Student: The target is non-histone chromosomal protein 6: MPKAAAKSKTTGKVEKRRAKKDPNAPKRGLSAYMFFANEQRENVREENPGVSFGQVGKILGERWKALSDKQRAPYEAKAAADKKRYEDEKQAYNAEADEEESS

The starting minibinder is: SRREMIRRIVRLVREAARKVENGEISEEYLDSLMEEVFEIDWDEETFEIKMGFQAFYFAGGNREELENLREILRDYLREQGLL

Predicted starting complex, target first:
Amino acid sequence: MPKAAAKSKTTGKVEKRRAKKDPNAPKRGLSAYMFFANEQRENVREENPGVSFGQVGKILGERWKALSDKQRAPYEAKAAADKKRYEDEKQAYNAEADEEESS
Amino acid sequence: SRREMIRRIVRLVREAARKVENGEISEEYLDSLMEEVFEIDWDEETFEIKMGFQAFYFAGGNREELENLREILRDYLREQGLL
Repeated sequence: MPKAAAKSKTTGKVEKRRAKKDPNAPKRGLSAYMFFANEQRENVREENPGVSFGQVGKILGERWKALSDKQRAPYEAKAAADKKRYEDEKQAYNAEADEEESS
Repeated sequence: SRREMIRRIVRLVREAARKVENGEISEEYLDSLMEEVFEIDWDEETFEIKMGFQAFYFAGGNREELENLREILRDYLREQGLL
């Protein structure tokens, strides 16, 4: 449940006047490790009841390092796809900003 | 305290950004960074930041993972009302 508390956008804070930080700007893609860690986090917690979040993270890191290249490949594919999603959204976002500015 | 933990996290990310920008990433720096990361008392709300540090480390400290880590931290700080 890595994102249960997250509000990815705050409707009352759309406009930050001091810096042009748009909460609607596309989010960067997740790394292969992040896809792995999100997928395996609950399994690690179930297999190690009572361990701290620091220990969960350490176990995840050790498992990632132990994977073969073949075992990492699906996560690398997910990361590549998410990077392409981000790049497409960024291009569309920048095109809208450029059109709005030039008009 | 949580404030001290957040200050430490922010300082580590700022140092990482300087190292990436200046081309000063080394295996020694990355190992030292992870030692400091392991000393932080992570919890459910901060765990995604820890994973971001680990992703940065496994990528050899590249700019793409630095920017992902910075975005994760920024989102956390906004959730905490600190931005």

Tutor: All structures and binding outcomes here are computed predictions, not laboratory measurements.

Student: What does E67L do in the binder's fourth helix?

Tutor: It is predicted to boost binding, and becomes the incumbent. Both glutamate and leucine lie against target R28, and binder E48 now touches target M34. Leucine may be a better partner for the arginine's hydrocarbon stem.

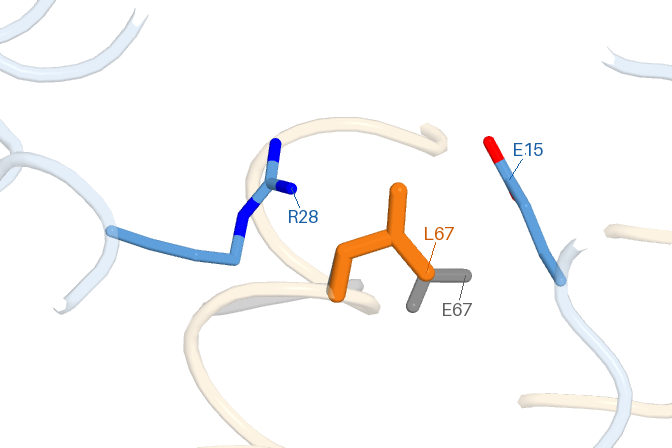
E67L beside target E15 and R28, with the old side chain gray, the new one orange and target residues blue. Dashes in these pictures mark polar contacts in a single prediction; the text counts only contacts that most of the models share.

Student: And M51L, in the third helix?

Tutor: That mutant is predicted to bind far worse, so the change is dropped. Methionine rests against target M34 and A37, whereas with leucine the binder has no reliable placement. The contacts don't explain why so modest a swap costs so much in this sequence.

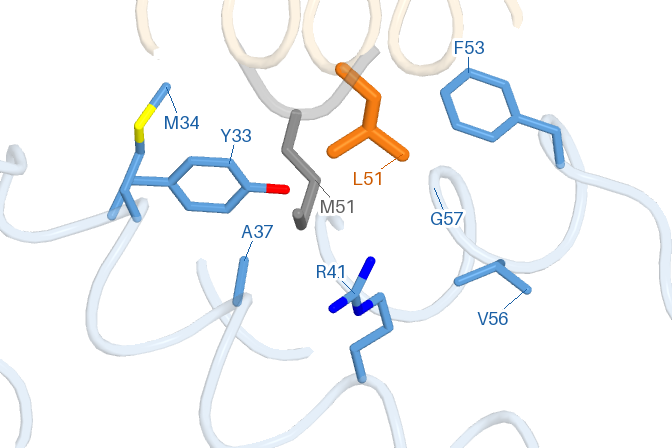
M51L near target Y33, M34 and A37.

Student: What about F38I, in the second helix?

Tutor: It is inferior by the score, and F38 stays. The ring leans on target K58, while isoleucine finds no lasting partner, probably for lack of reach. Target M34 also trades its contact with binder E48 for one with A55.

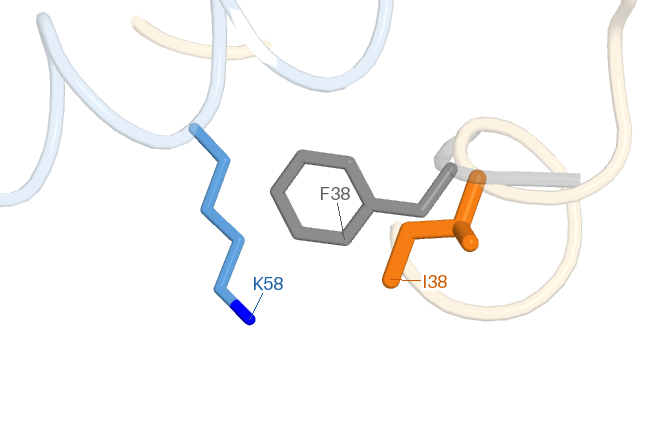
F38I with target K58.

Student: How does F47V fare?

Tutor: Predicted binding falls sharply, and the incumbent stands. From the third helix, F47 contacts target R41, F53, V56, G57 and L60, a largely nonpolar patch. The mutant cannot be placed with confidence, which suggests that valine is too small to fill this site.

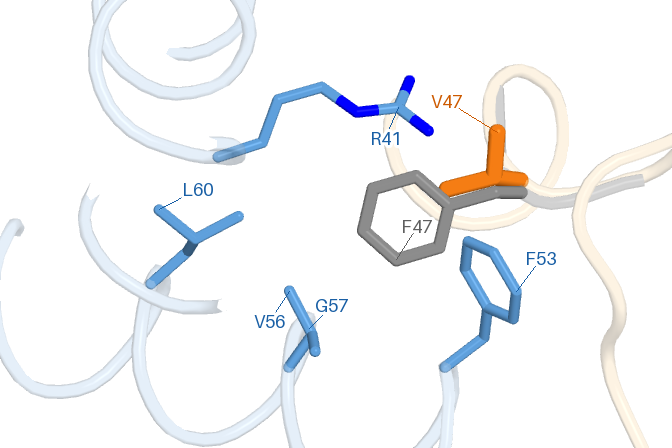
F47V laid onto the earlier design's pose, among target R41, F53, V56, G57 and L60.

Student: Further along that helix, what happens with F58I?

Tutor: It too is predicted to bind far worse and is discarded. F58 nestles among target Y33, G61, W64 and K65, where glycine's lack of a side chain leaves room for a flat ring. Isoleucine yields no dependable complex, so greasiness alone seems insufficient.

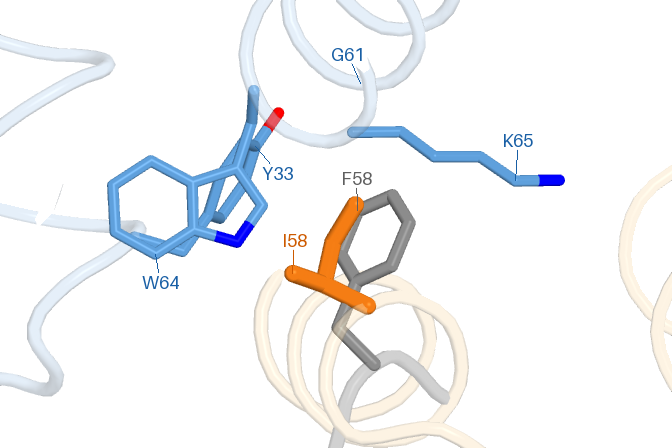
F58I with target Y33, G61, W64 and K65.

Student: And F58S?

Tutor: Serine is far inferior by the score, again with an uncertain binding arrangement. Being small and polar, it presumably cannot replace the ring's broad contact with target Y33 and W64. F58 remains.

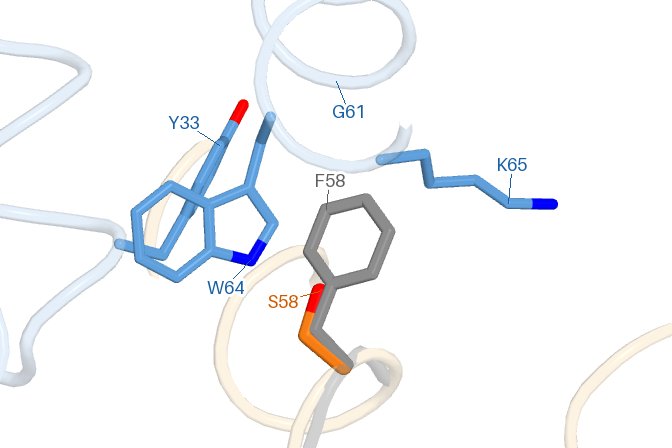
F58S laid onto the earlier design's pose, near target Y33, G61, W64 and K65.

Student: What does N68R do in the fourth helix?

Tutor: It is predicted to bind better and takes over as incumbent. Asparagine only grazes target R28, G29 and S31. Arginine hydrogen bonds to the backbone of target G29 and stretches along L30, S31 and M34. That reach apparently outweighs the contacts lost between binder F47 and target V56, and between binder E48 and target M34.

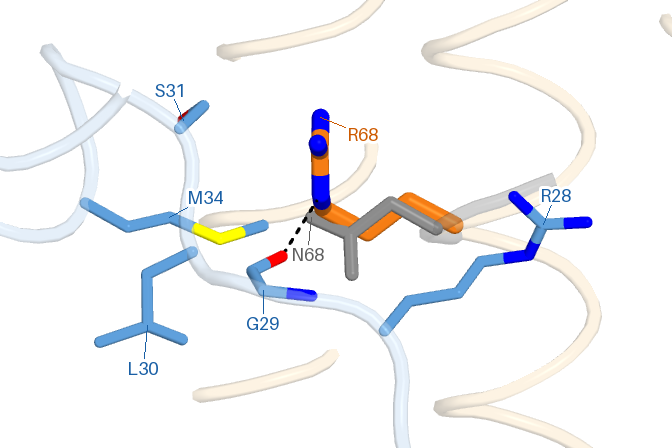
N68R along target R28, G29, L30, S31 and M34.

Student: Suppose E44M, Q54I and R68H come together?

Tutor: The combination is predicted to diminish binding greatly, and none of it is kept. In the incumbent, E44 touches target F53, Q54 hydrogen bonds to target Y33 and the G57 backbone, and R68 bonds to the target's G29 backbone. Isoleucine's side chain cannot hydrogen bond, and histidine is shorter than arginine. But the mutant has no trustworthy placement, and no single change can be blamed.

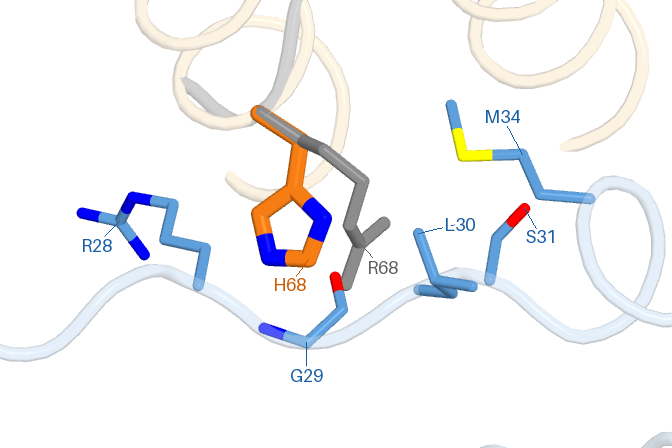
R68H laid onto the earlier design's pose, beside target G29, L30, S31 and M34.

Student: How does F47M compare?

Tutor: It is far inferior by the score, so phenylalanine stays. Methionine still meets target R41 and F53 but loses G57 and L60. Farther away, binder L67 loses target R28, E71 loses its bond to the R28 backbone, and D75 loses its salt bridge with target K27. Taken with the valine result, this suggests the broad ring helps seat the whole binder.

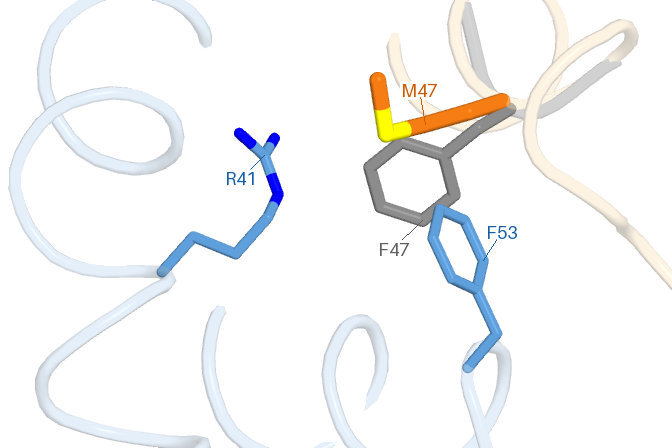
F47M with target R41 and F53, the old binder laid onto the new pose.

Student: What about E71R, in the fourth helix?

Tutor: Predicted binding is much worse, and the change is set aside. Glutamate lies along target R28 and hydrogen bonds to its backbone. Arginine touches target K27 instead, and binder D75's salt bridge to that lysine disappears. A positive charge is probably unwelcome beside this basic loop.

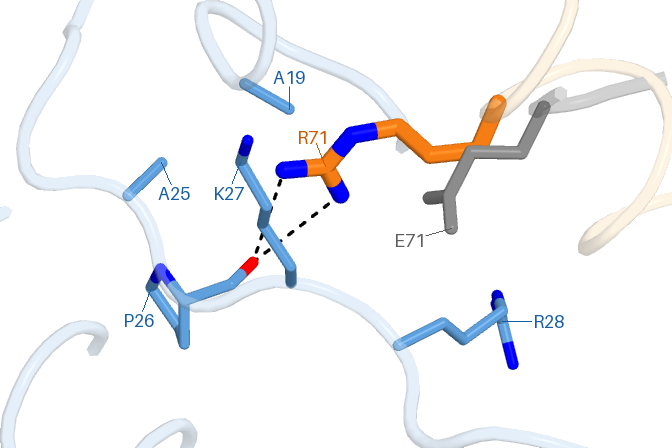
E71R near target P26, K27 and R28.

Student: And Q54Y, E71F and R78D as a set?

Tutor: This mutant is predicted to bind far worse, leaving the incumbent in place. Y54 contacts target Y33, G57 and G61 without glutamine's hydrogen bonds. F71 touches target R28 but no longer bonds to its backbone. R78 brushes target K20 and K21, and D78 only K21. Binder L67 and D75 also lose their hold on target R28 and K27. The missing polar links are a plausible cause, though the changes can't be judged separately.

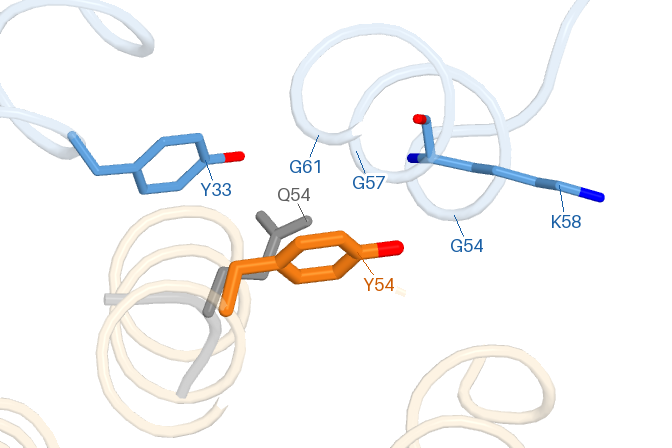
Q54Y with target Y33, G57 and G61.

Student: What comes of reversing a charge with R68E?

Tutor: It is predicted to diminish binding, so R68 stays. Glutamate keeps target L30 and hydrogen bonds to both the side chain and backbone of S31, but gives up G29 and M34. Binder F47, A55 and E65 pick up target V56, M34 and S31, respectively, without making up the difference. Arginine's bond to the G29 backbone may be the more valuable link.

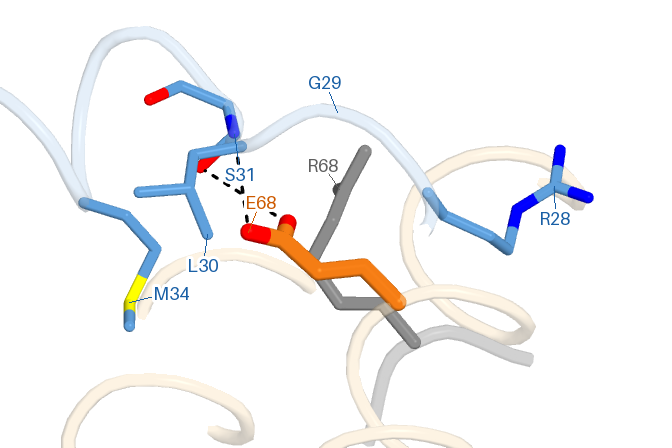
R68E beside target G29, L30, S31 and M34.

Student: How do M5A, E48Q and M51L do together?

Tutor: The mutant is superior by the score, and all three changes enter the incumbent. Position 5, in the first helix, stays clear of the target either way. E48 had no consistent partner, while Q48 hydrogen bonds to target N38. M51 by now touched only target A37, while L51 reaches Y33, M34 and A37. Binder R68 gains contact with target G29 but leaves M34, and binder K50 loses its bond to the target's G54 backbone.

M51L alone was heavily penalized earlier, so its effect seems to depend on its surroundings, which now include R68 as well as A5 and Q48. No one change can take the credit.

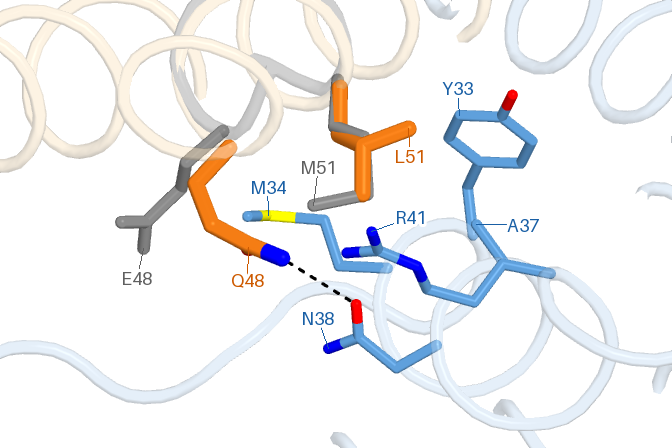
M51L and E48Q with target Y33, M34, A37 and N38.

Student: What does E65Y do in the fourth helix?

Tutor: It is predicted to weaken binding severely and isn't carried forward. E65 only skims target S31, yet with tyrosine no convincing complex forms. Crowding is conceivable, but that faint contact doesn't explain the result.

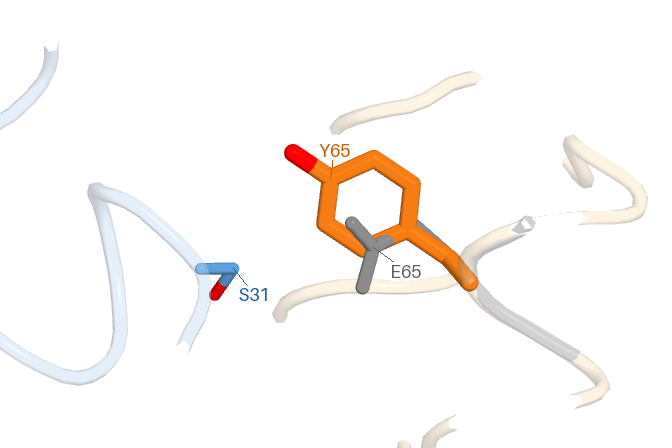
E65Y laid onto the earlier design's pose, near target S31.

Student: And K50L, in the third helix?

Tutor: Leucine is predicted to bind better, making this the new incumbent. Lysine lay against target G54 and G57. Leucine merely brushes those and F53, while binder Q54 gains contact with G57. With so little direct contact, the benefit may come from removing a positive charge near a basic target, or from a steadier helix.

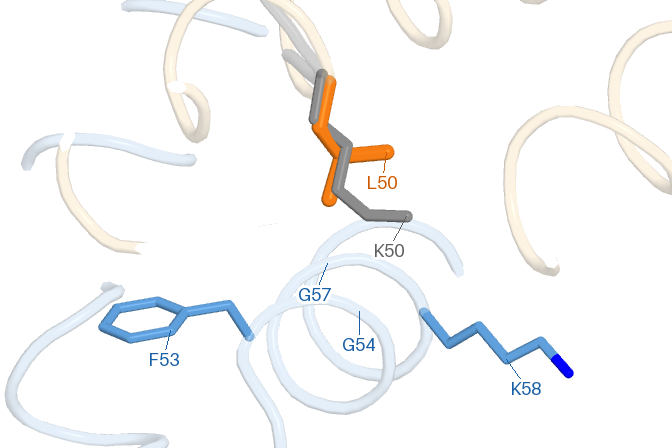
K50L near target F53, G54, G57 and K58.

Student: What about D43M, in the loop before that helix?

Tutor: It is far inferior by the score, and D43 is retained. Aspartate has only a glancing contact with target F53, and the mutant's position on the target is unresolved. The contacts offer no explanation, though aspartates often stabilize the start of a helix.

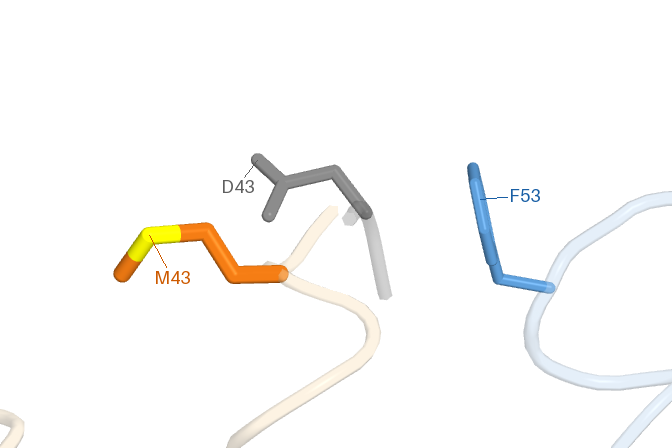
D43M laid onto the earlier design's pose, beside target F53.

Student: How does F58Y fare?

Tutor: Predicted binding is about the same, so the incumbent keeps F58. Tyrosine meets the same target residues: Y33, G61, W64 and K65. Set against isoleucine and serine, this suggests that the aromatic ring matters and the hydroxyl adds little.

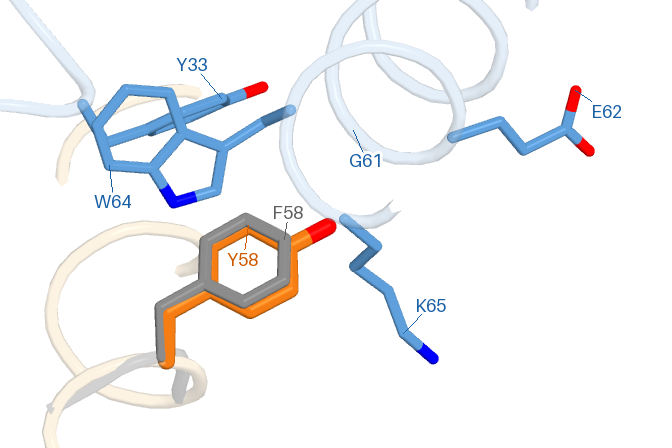
F58Y among target Y33, G61, W64 and K65.

Student: And L67F?

Tutor: It is essentially level by the score, and L67 stays. Both side chains rest against target R28, which seems to accept either nonpolar shape.

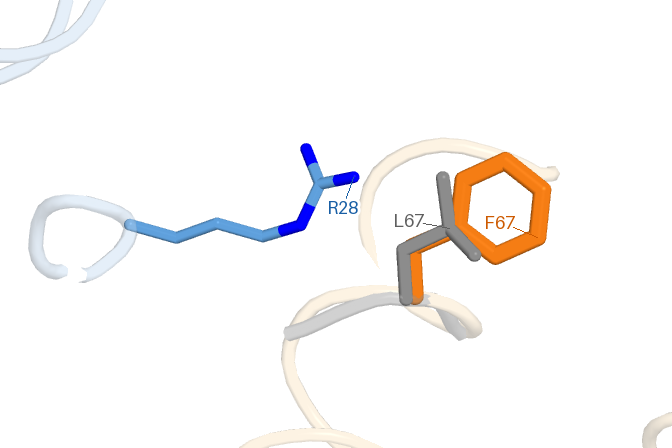
L67F with target R28.

Student: Which design comes out best overall?

Tutor: The incumbent carrying M5A, E48Q, K50L, M51L, E67L and N68R. It is predicted to bind far better than the start, with a confidently modelled interface. Its sequence is: SRREAIRRIVRLVREAARKVENGEISEEYLDSLMEEVFEIDWDEETFQILLGFQAFYFAGGNREELLRLREILRDYLREQGLL

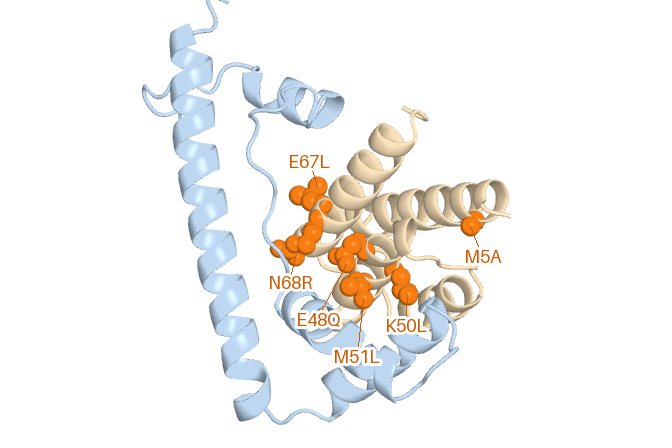
The final complex, with the target pale blue, the binder pale orange and side chains that differ from the start as orange spheres.

Student: So what does this target want from a binder?

Tutor: Against its helices, the predictions favor aromatic anchors: phenylalanine at binder position 47 for the patch around target F53 and L60, phenylalanine or tyrosine at 58 beside target Y33 and W64, and F38 against target K58. Binder Q54 and Q48 supply hydrogen bonds to target Y33 and N38. Leucine suits position 50, while at 51 it is favored only in company with other changes.

Along the target's loop from K27 to S31, they favor leucine or phenylalanine at binder position 67, and R68 and E71 for bonding to the backbone. The final model also pairs acids with the target's basic residues: binder D75 with K27, E64 with K83, and E44 with R41 and R45.

The predictions argue against replacing the anchor rings with nonaromatic side chains, reversing the charge at binder position 68 or 71, and assuming that lightly touching residues such as D43 and E65 are free to become large and hydrophobic.